# Substitutions in a nanobody directed at an internalin-like protein

The target was the internalin-like protein (LPXTG motif) Lmo0331 homolog from Winogradskyella.

Target sequence: MKKLFYSVVTLLIIACSSDDSSSDNNPPPPSTTTITDTNFEQALIDLGYDDTLNGSVLTSSIELVIDLIIDDKNISDLSGIQDFKNLYTLSANENSISSINVSSNTKLKFIFLDENNLNTINVQNLPMLEKLSLSNNNITAINVNSITTLQQLMIDGNTISQLNASTNTSLNILDTRNNNLSCIEVSSDQLSNIPSGWNKDDTTTYNTNCN

Starting nanobody (VHH), numbered sequentially along the chain: EVQLQASGGGLVQAGGSLRLSCAASGRNISNYAMAWFRQAPGKEREFVTAINWGGDSTSYTDSVKGRFTISRDNAKNTVYLEMNSLKPEDTAVYYCATGRPSYYSYSSNPDKYKYWGQGTQVTVSS

Structure prediction before any mutation:
Amino acid sequence: MKKLFYSVVTLLIIACSSDDSSSDNNPPPPSTTTITDTNFEQALIDLGYDDTLNGSVLTSSIELVIDLIIDDKNISDLSGIQDFKNLYTLSANENSISSINVSSNTKLKFIFLDENNLNTINVQNLPMLEKLSLSNNNITAINVNSITTLQQLMIDGNTISQLNASTNTSLNILDTRNNNLSCIEVSSDQLSNIPSGWNKDDTTTYNTNCN
Amino acid sequence: EVQLQASGGGLVQAGGSLRLSCAASGRNISNYAMAWFRQAPGKEREFVTAINWGGDSTSYTDSVKGRFTISRDNAKNTVYLEMNSLKPEDTAVYYCATGRPSYYSYSSNPDKYKYWGQGTQVTVSS
Repeated sequence: MKKLFYSVVTLLIIACSSDDSSSDNNPPPPSTTTITDTNFEQALIDLGYDDTLNGSVLTSSIELVIDLIIDDKNISDLSGIQDFKNLYTLSANENSISSINVSSNTKLKFIFLDENNLNTINVQNLPMLEKLSLSNNNITAINVNSITTLQQLMIDGNTISQLNASTNTSLNILDTRNNNLSCIEVSSDQLSNIPSGWNKDDTTTYNTNCN
Repeated sequence: EVQLQASGGGLVQAGGSLRLSCAASGRNISNYAMAWFRQAPGKEREFVTAINWGGDSTSYTDSVKGRFTISRDNAKNTVYLEMNSLKPEDTAVYYCATGRPSYYSYSSNPDKYKYWGQGTQVTVSS
């Protein structure tokens, strides 16, 4: 049983004490977020954010969630994630996710999506992003140019053919191994002092112009 | 995948110190929790200490609190165990372990760790 009707009952009790007025103060039904993947909804139930497997969750139950850890839950579709407005950490490693839209999750600092089936992810609307882990997906390209706060990028075990890290001046951990990557574009300052935490295949070069 | 190489063990007198290292290869482990377990002769493998992926949270079994310190250097892909005030009861093979690729929190449960080092022997004489 969702707890929403207790808040409504409190408000109605106040209205009832005003007596004779016939004004109807029935509040609208609470907002819900559709959760189309039953494994995703089951993970929310297991975390205590939802109570029944009915294809939805009260939006008020998930909108204040800071950390969502749903690794290894056999999830294929994270639709509903857009309503986790206060999310700082999303971890959904070892699932079967082929696409995800995090454009509404603008407070994200940490994204862990290792071992999924992603071809791409758009992170350009995530100004606070510090760590992005996408190891062992099917990523063919990724654009991190706008993410000047990015400190860690794990993209090893993908099919990336190009990467531009020239604007990521805070990037101190980078793993690009096991890709088809011939060149990583970097700034001249980065080229002069490649961070020790950067890893690439021997066949990959750093260059200020990879064109 | 991930391969872990533990080193730094040896023979030391009671009250002495040792520093263990666990170097990872194959993948960068900076988004993984790391742990040390130990196994004394004839005993079950037991949890010693763990550190989360960011290095800002640690846990210690009671018998080592205040004497052992875990740390990590993610740029070197390595975890350390500083052991001070060693006792004969600390004699064991020490194993480093890291969680599943997708797991960023630590656990005292050995079944939560996918990758294990071969161990390094620590012997504390009285």

All structures, and all judgements of whether binding rose, fell or held, were computed rather than measured.

1. The first design combined Y32M in CDR1 with Y104I in CDR3. Neither tyrosine had assignable contacts, as the starting nanobody could not be placed reliably. Predicted affinity increased greatly, and this design became the template. Ile104 rested against target Ile69 and Phe112, plausibly suiting that hydrophobic patch, while Met32 made no lasting contact. Their contributions could not be separated here.

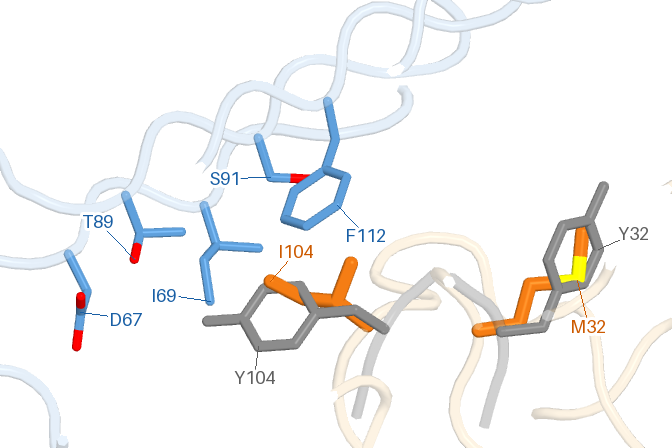
Y104I and Y32M, with old side chains in gray, new ones in orange and target residues, including Ile69 and Phe112, in blue. In every panel, a dashed line is a polar contact in that particular model; the text counts only contacts that most of the models share.

2. S30N and P101T altered CDR1 Ser30, which hydrogen-bonded to target Gln152, and CDR3 Pro101, which lay against target Asp72. The binder was expected to bind far less tightly, and no reliable placement remained. A longer side chain at 30 or a more flexible backbone at 101 could have been responsible.

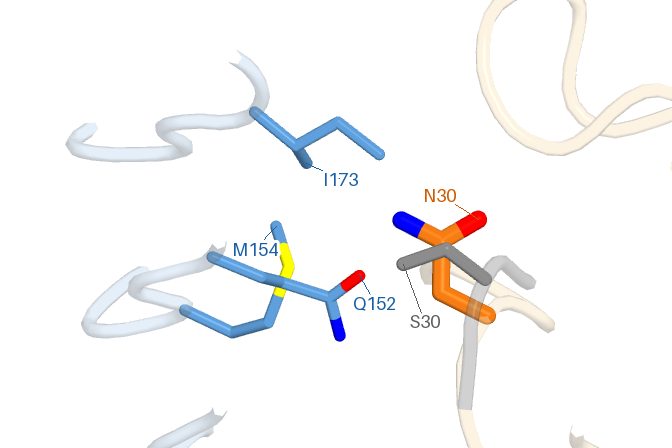
S30N with target Gln152, Met154 and Ile173.

3. M32Y restored tyrosine where methionine had no persistent contact. The target was predicted to be bound less well than by the template. Tyr32 also lacked a steady partner, so contacts did not explain methionine's advantage. This variant, carrying only Y104I, nevertheless kept a defined pose.

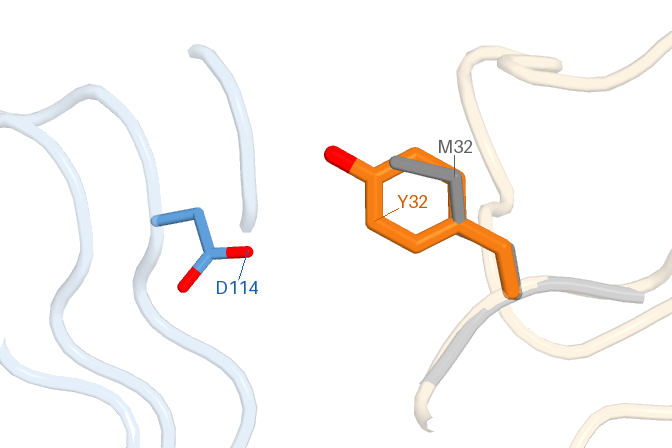
M32Y with target Asp114.

4. N31G was paired with P101T. Binder Asn31 had touched target Phe112 and hydrogen-bonded to Asp114 and Ser133, while Pro101 had met target Asp72. Modelled in complex, the variant seemed a much weaker binder, with no settled orientation. Losing the amide's hydrogen bonds or the proline's rigidity may have mattered, but neither substitution was isolated.

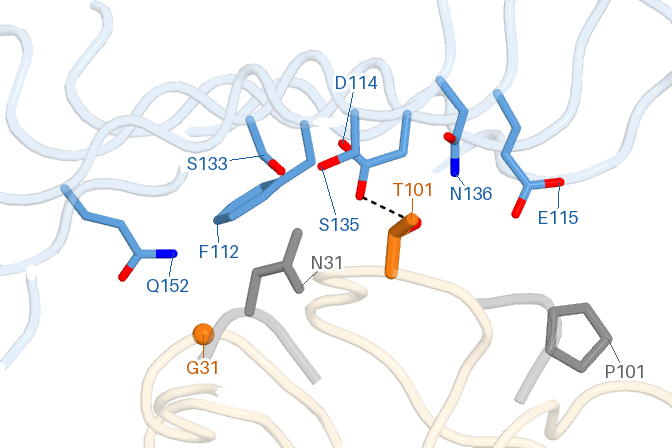
N31G and P101T near target Phe112, Asp114 and Ser133.

5. N28S shortened a CDR1 residue that leaned on target Met154. Binding dropped, according to the model. Ser28 still reached Met154, but the backbone of binder Tyr103 lost its hydrogen bond to target Asp71, suggesting an indirect effect on how CDR3 was seated.

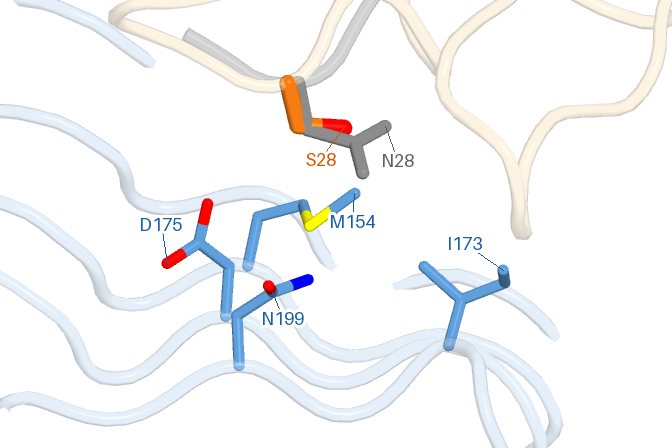
N28S near target Met154 and Ile173.

6. S30R and Y103Q replaced Ser30, the partner of target Gln152, and Tyr103, which packed against and hydrogen-bonded to target Asn93 and Asp114, besides its backbone bond to Asp71. The complex was predicted to be far less stable, and its geometry became uncertain. Either arginine's bulk or the loss of the aromatic ring could have accounted for this.

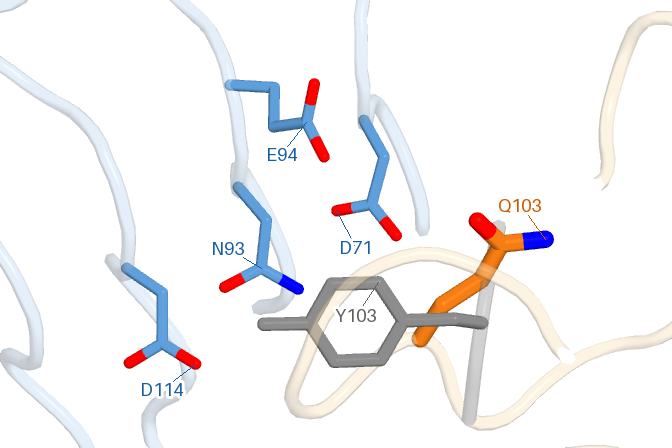
Y103Q with target Asp71, Asn93, Glu94 and Asp114.

7. N28I and N31F put hydrophobic side chains in place of Asn28, beside target Met154, and Asn31, beside target Phe112, Asp114 and Ser133. Computed affinity decreased sharply relative to the template. No dependable pose emerged, possibly because phenylalanine could not reproduce the hydrogen bonds of Asn31.

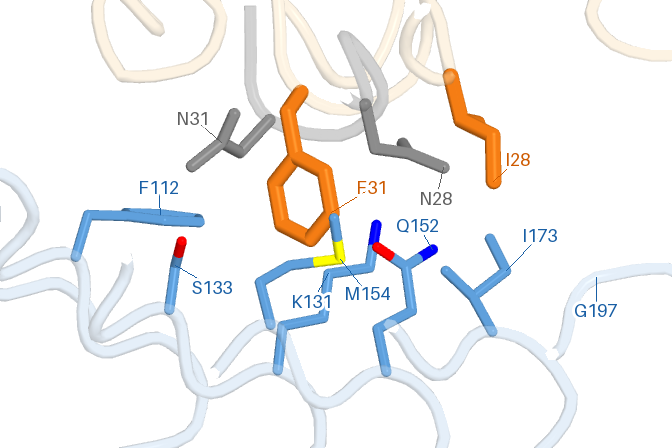
N31F and N28I near target Phe112, Ser133 and Met154.

8. I104N placed a polar amide where isoleucine had contacted target Ile69 and Phe112. The binder was expected to bind less tightly. Asn104 found no steady partner, consistent with a poor match to this nonpolar patch. Binder Asn31 and Tyr103 lost their respective hydrogen bonds to target Asp114 and Asp71, binder Trp53 left target Lys131, and binder Glu1 approached the like-charged target Glu115.

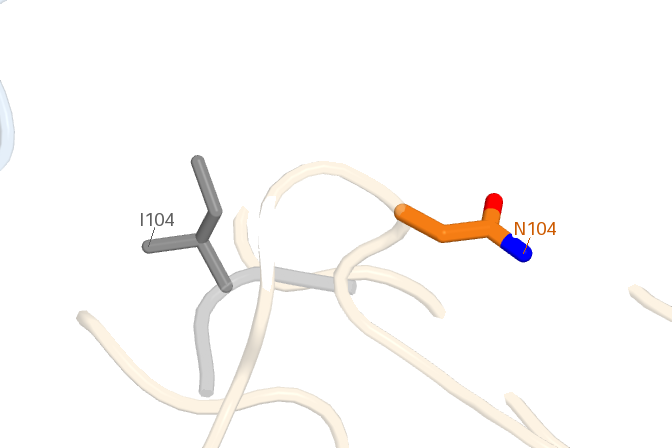
I104N, with the old binder superimposed on the new pose.

9. I104Y and Y106G changed Ile104, which lay on target Ile69 and Phe112, and nearby Tyr106, which had no lasting contact. The target was predicted to be bound far worse than by the template. Like the starting nanobody, which also carried Tyr104, the variant could not be positioned reliably. Tyrosine may have been too large there, although Gly106 could also have loosened CDR3.

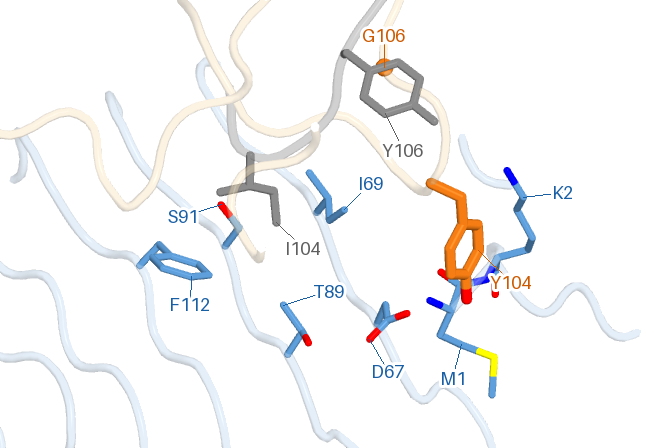
I104Y and Y106G, overlaid on the earlier pose, with target residues including Ile69 and Phe112.

10. N31F alone replaced the asparagine that touched target Phe112 and hydrogen-bonded to Asp114 and Ser133. The modelled variant appeared to be a far weaker binder and had no defined pose. This substitution was therefore sufficient for a loss like that in design 7. Despite the neighbouring aromatic ring, the site seemed to require a compact polar group.

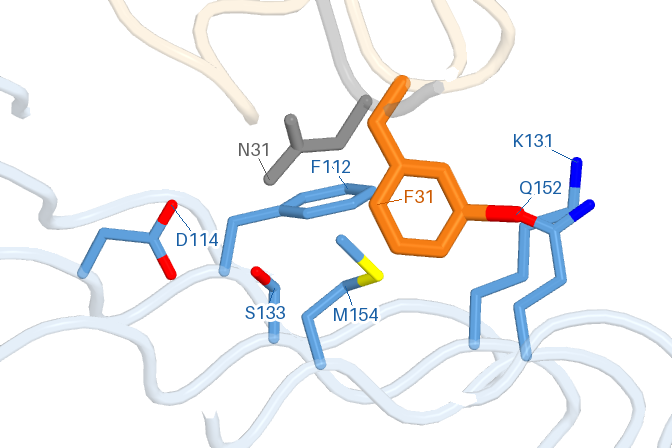
N31F near target Phe112, Asp114 and Ser133.

11. A33N and G54R altered CDR1 Ala33, which had no steady contact, and CDR2 Gly54, which grazed target Lys131. Modelled binding rose, and the design became the template. Arg54 formed a salt bridge with target Asp67, hydrogen-bonded to Thr89 and lay against Phe110, whereas Asn33 had no regular partner. The pose shifted: binder Trp53 reached target Thr89, and binder Arg100 met target Asp71 and paired with Glu94. Binder Asn31 lost its bond to target Asp114, and binder Tyr103 lost its bond to target Asp71 and its packing against Asn93. Better charge pairing may have helped, but neither substitution could be credited alone.

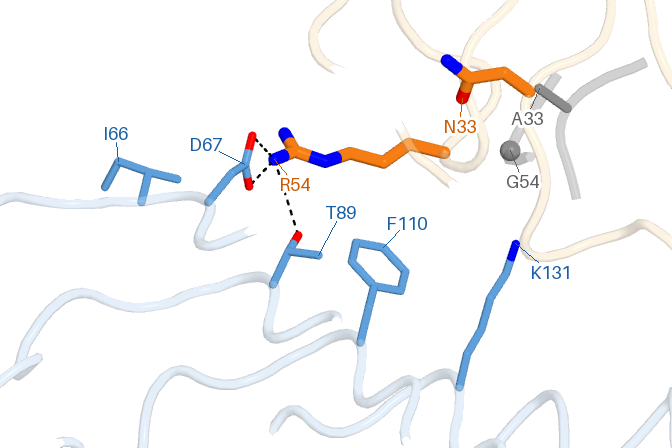
G54R and A33N with target residues including Asp67, Thr89 and Phe110.

12. S107A removed a hydroxyl from a CDR3 residue without persistent target contact. The complex was predicted to be more stable, and the substitution was carried forward. Ala107 also stayed clear of the target, so its effect was presumably indirect. Binder Gly26 gained a backbone hydrogen bond to target Arg177, binder Arg27 settled against target Met154, and binder Asn28 moved from there to target Ile173. Binder Arg54 lost its bond to target Thr89.

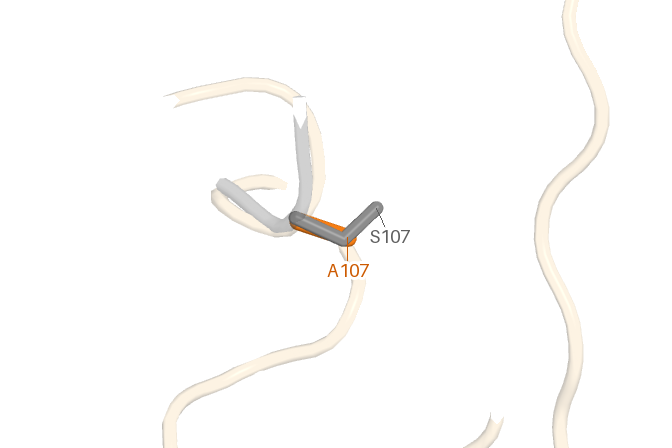
S107A, with no target residue near enough to be drawn.

13. N31V and P101H replaced two residues that now both touched target Phe112, with Asn31 also hydrogen-bonding to target Ser133. Predicted affinity fell steeply against the template, and no reliable placement was found. Valine's inability to form side-chain hydrogen bonds fitted the earlier results at 31, though histidine might also have crowded the interface.

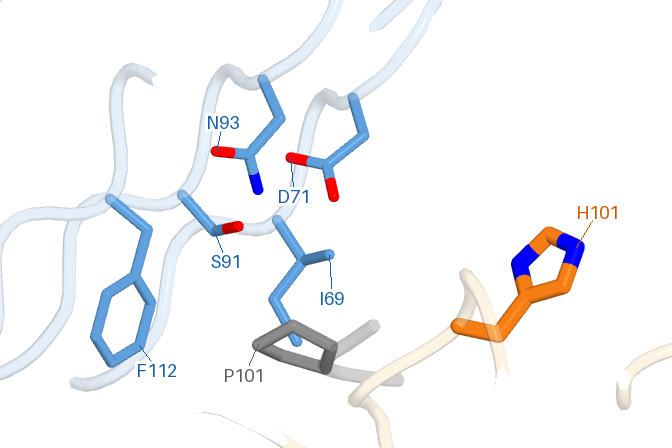
P101H, overlaid on the earlier pose, near target Ile69, Ser91 and Phe112.

14. R54G removed the arginine that paired with target Asp67 and rested on Phe110. The binder was expected to bind more tightly, and this design became the template. Gly54 only brushed target Phe110 and Lys131, while binder Pro101 gained contact with target Ser91. The salt bridge may not have repaid the cost of desolvating and ordering arginine. This also hinted, without proof, that A33N had driven the gain in design 11.

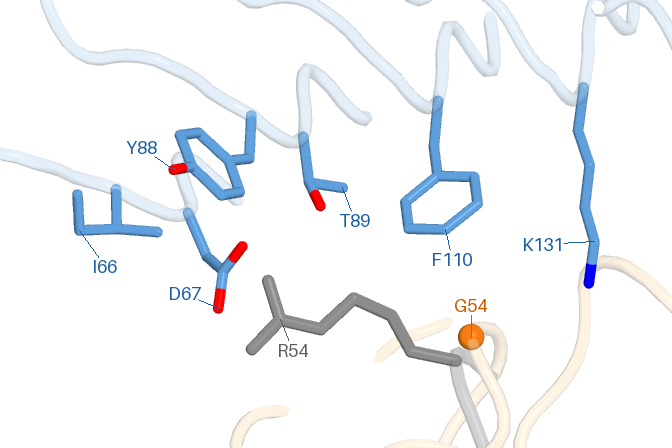
R54G near target Asp67, Phe110 and Lys131.

15. Y103N replaced a tyrosine that by now lay against target Leu47, Asp67 and Ile69 and hydrogen-bonded to the backbone of the latter two. Binding dropped markedly in the model. Asn103 made no lasting contact, probably lacking the ring's reach and surface. Binder Trp53 lost its hydrogen bond to target Thr89, and binder Pro101 gained contact with target Ile69. Binder Arg100 left target Asn93 and Asp114 for contact with Asp71 and a salt bridge with Asp72.

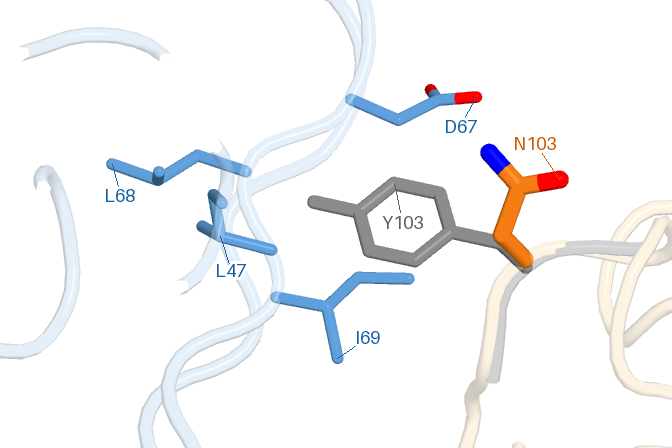
Y103N with target Leu47, Asp67, Leu68 and Ile69.

16. M32Y and N33A restored the starting residues at two CDR1 positions without steady target contacts. The complex was predicted to be much less stable, and the pose became undefined. Direct contacts offered no explanation, although Met32 and Asn33 may have supported the shape of the binding loops.

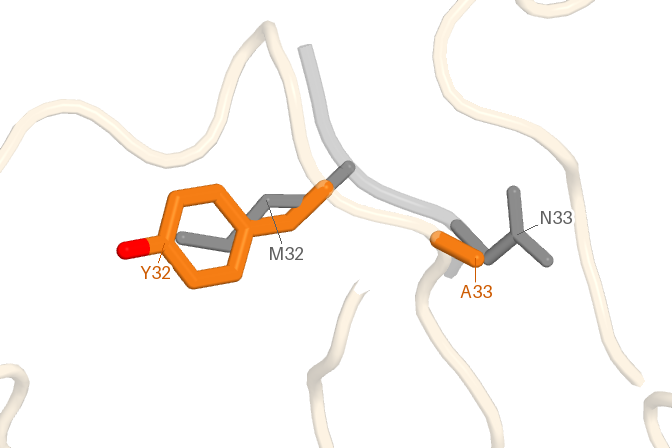
M32Y and N33A, with no target residue within drawing range.

The best design overall was design 14, which carried Y32M, A33N, Y104I and S107A. It had a confidently modelled interface and was predicted to bind far better than the starting nanobody.

Final sequence: EVQLQASGGGLVQAGGSLRLSCAASGRNISNMNMAWFRQAPGKEREFVTAINWGGDSTSYTDSVKGRFTISRDNAKNTVYLEMNSLKPEDTAVYYCATGRPSYISYASNPDKYKYWGQGTQVTVSS

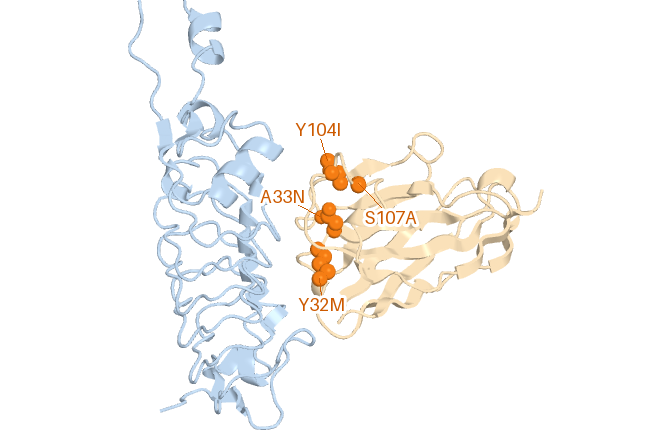
The final complex, with the target in pale blue, the binder in pale orange and side chains differing from the start as orange spheres.

The predictions favored a binder that combined aromatic packing with polar contacts across the target's strands. Binder Trp53 covered target Asp67, Ile69, Thr89, Phe110 and Phe112, binder Tyr103 supplied a ring and hydrogen bonds around target Leu47, Asp67 and Ile69, and binder Pro101 fitted against target Ser91 and Phe112. Positive charge suited the acidic loops, where binder Arg100 paired with target Glu94, Asp114 and Glu115, and binder Arg27 with target Asp114 and Asp156, although Trp53 and these arginines were never varied. In CDR1, compact polar Ser30 and Asn31 hydrogen-bonded to target Gln152 and Ser133, respectively, and asparagine was preferred to serine at 28.

The predictions also favored aliphatic Ile104, glycine over arginine at 54, and the combination of Met32, Asn33 and Ala107, which apparently acted indirectly. They disfavored phenylalanine at 31, tyrosine at 32 and asparagine at 103 or 104. Every design that altered Ser30 or Pro101 was also predicted to bind far worse, although neither position was changed alone.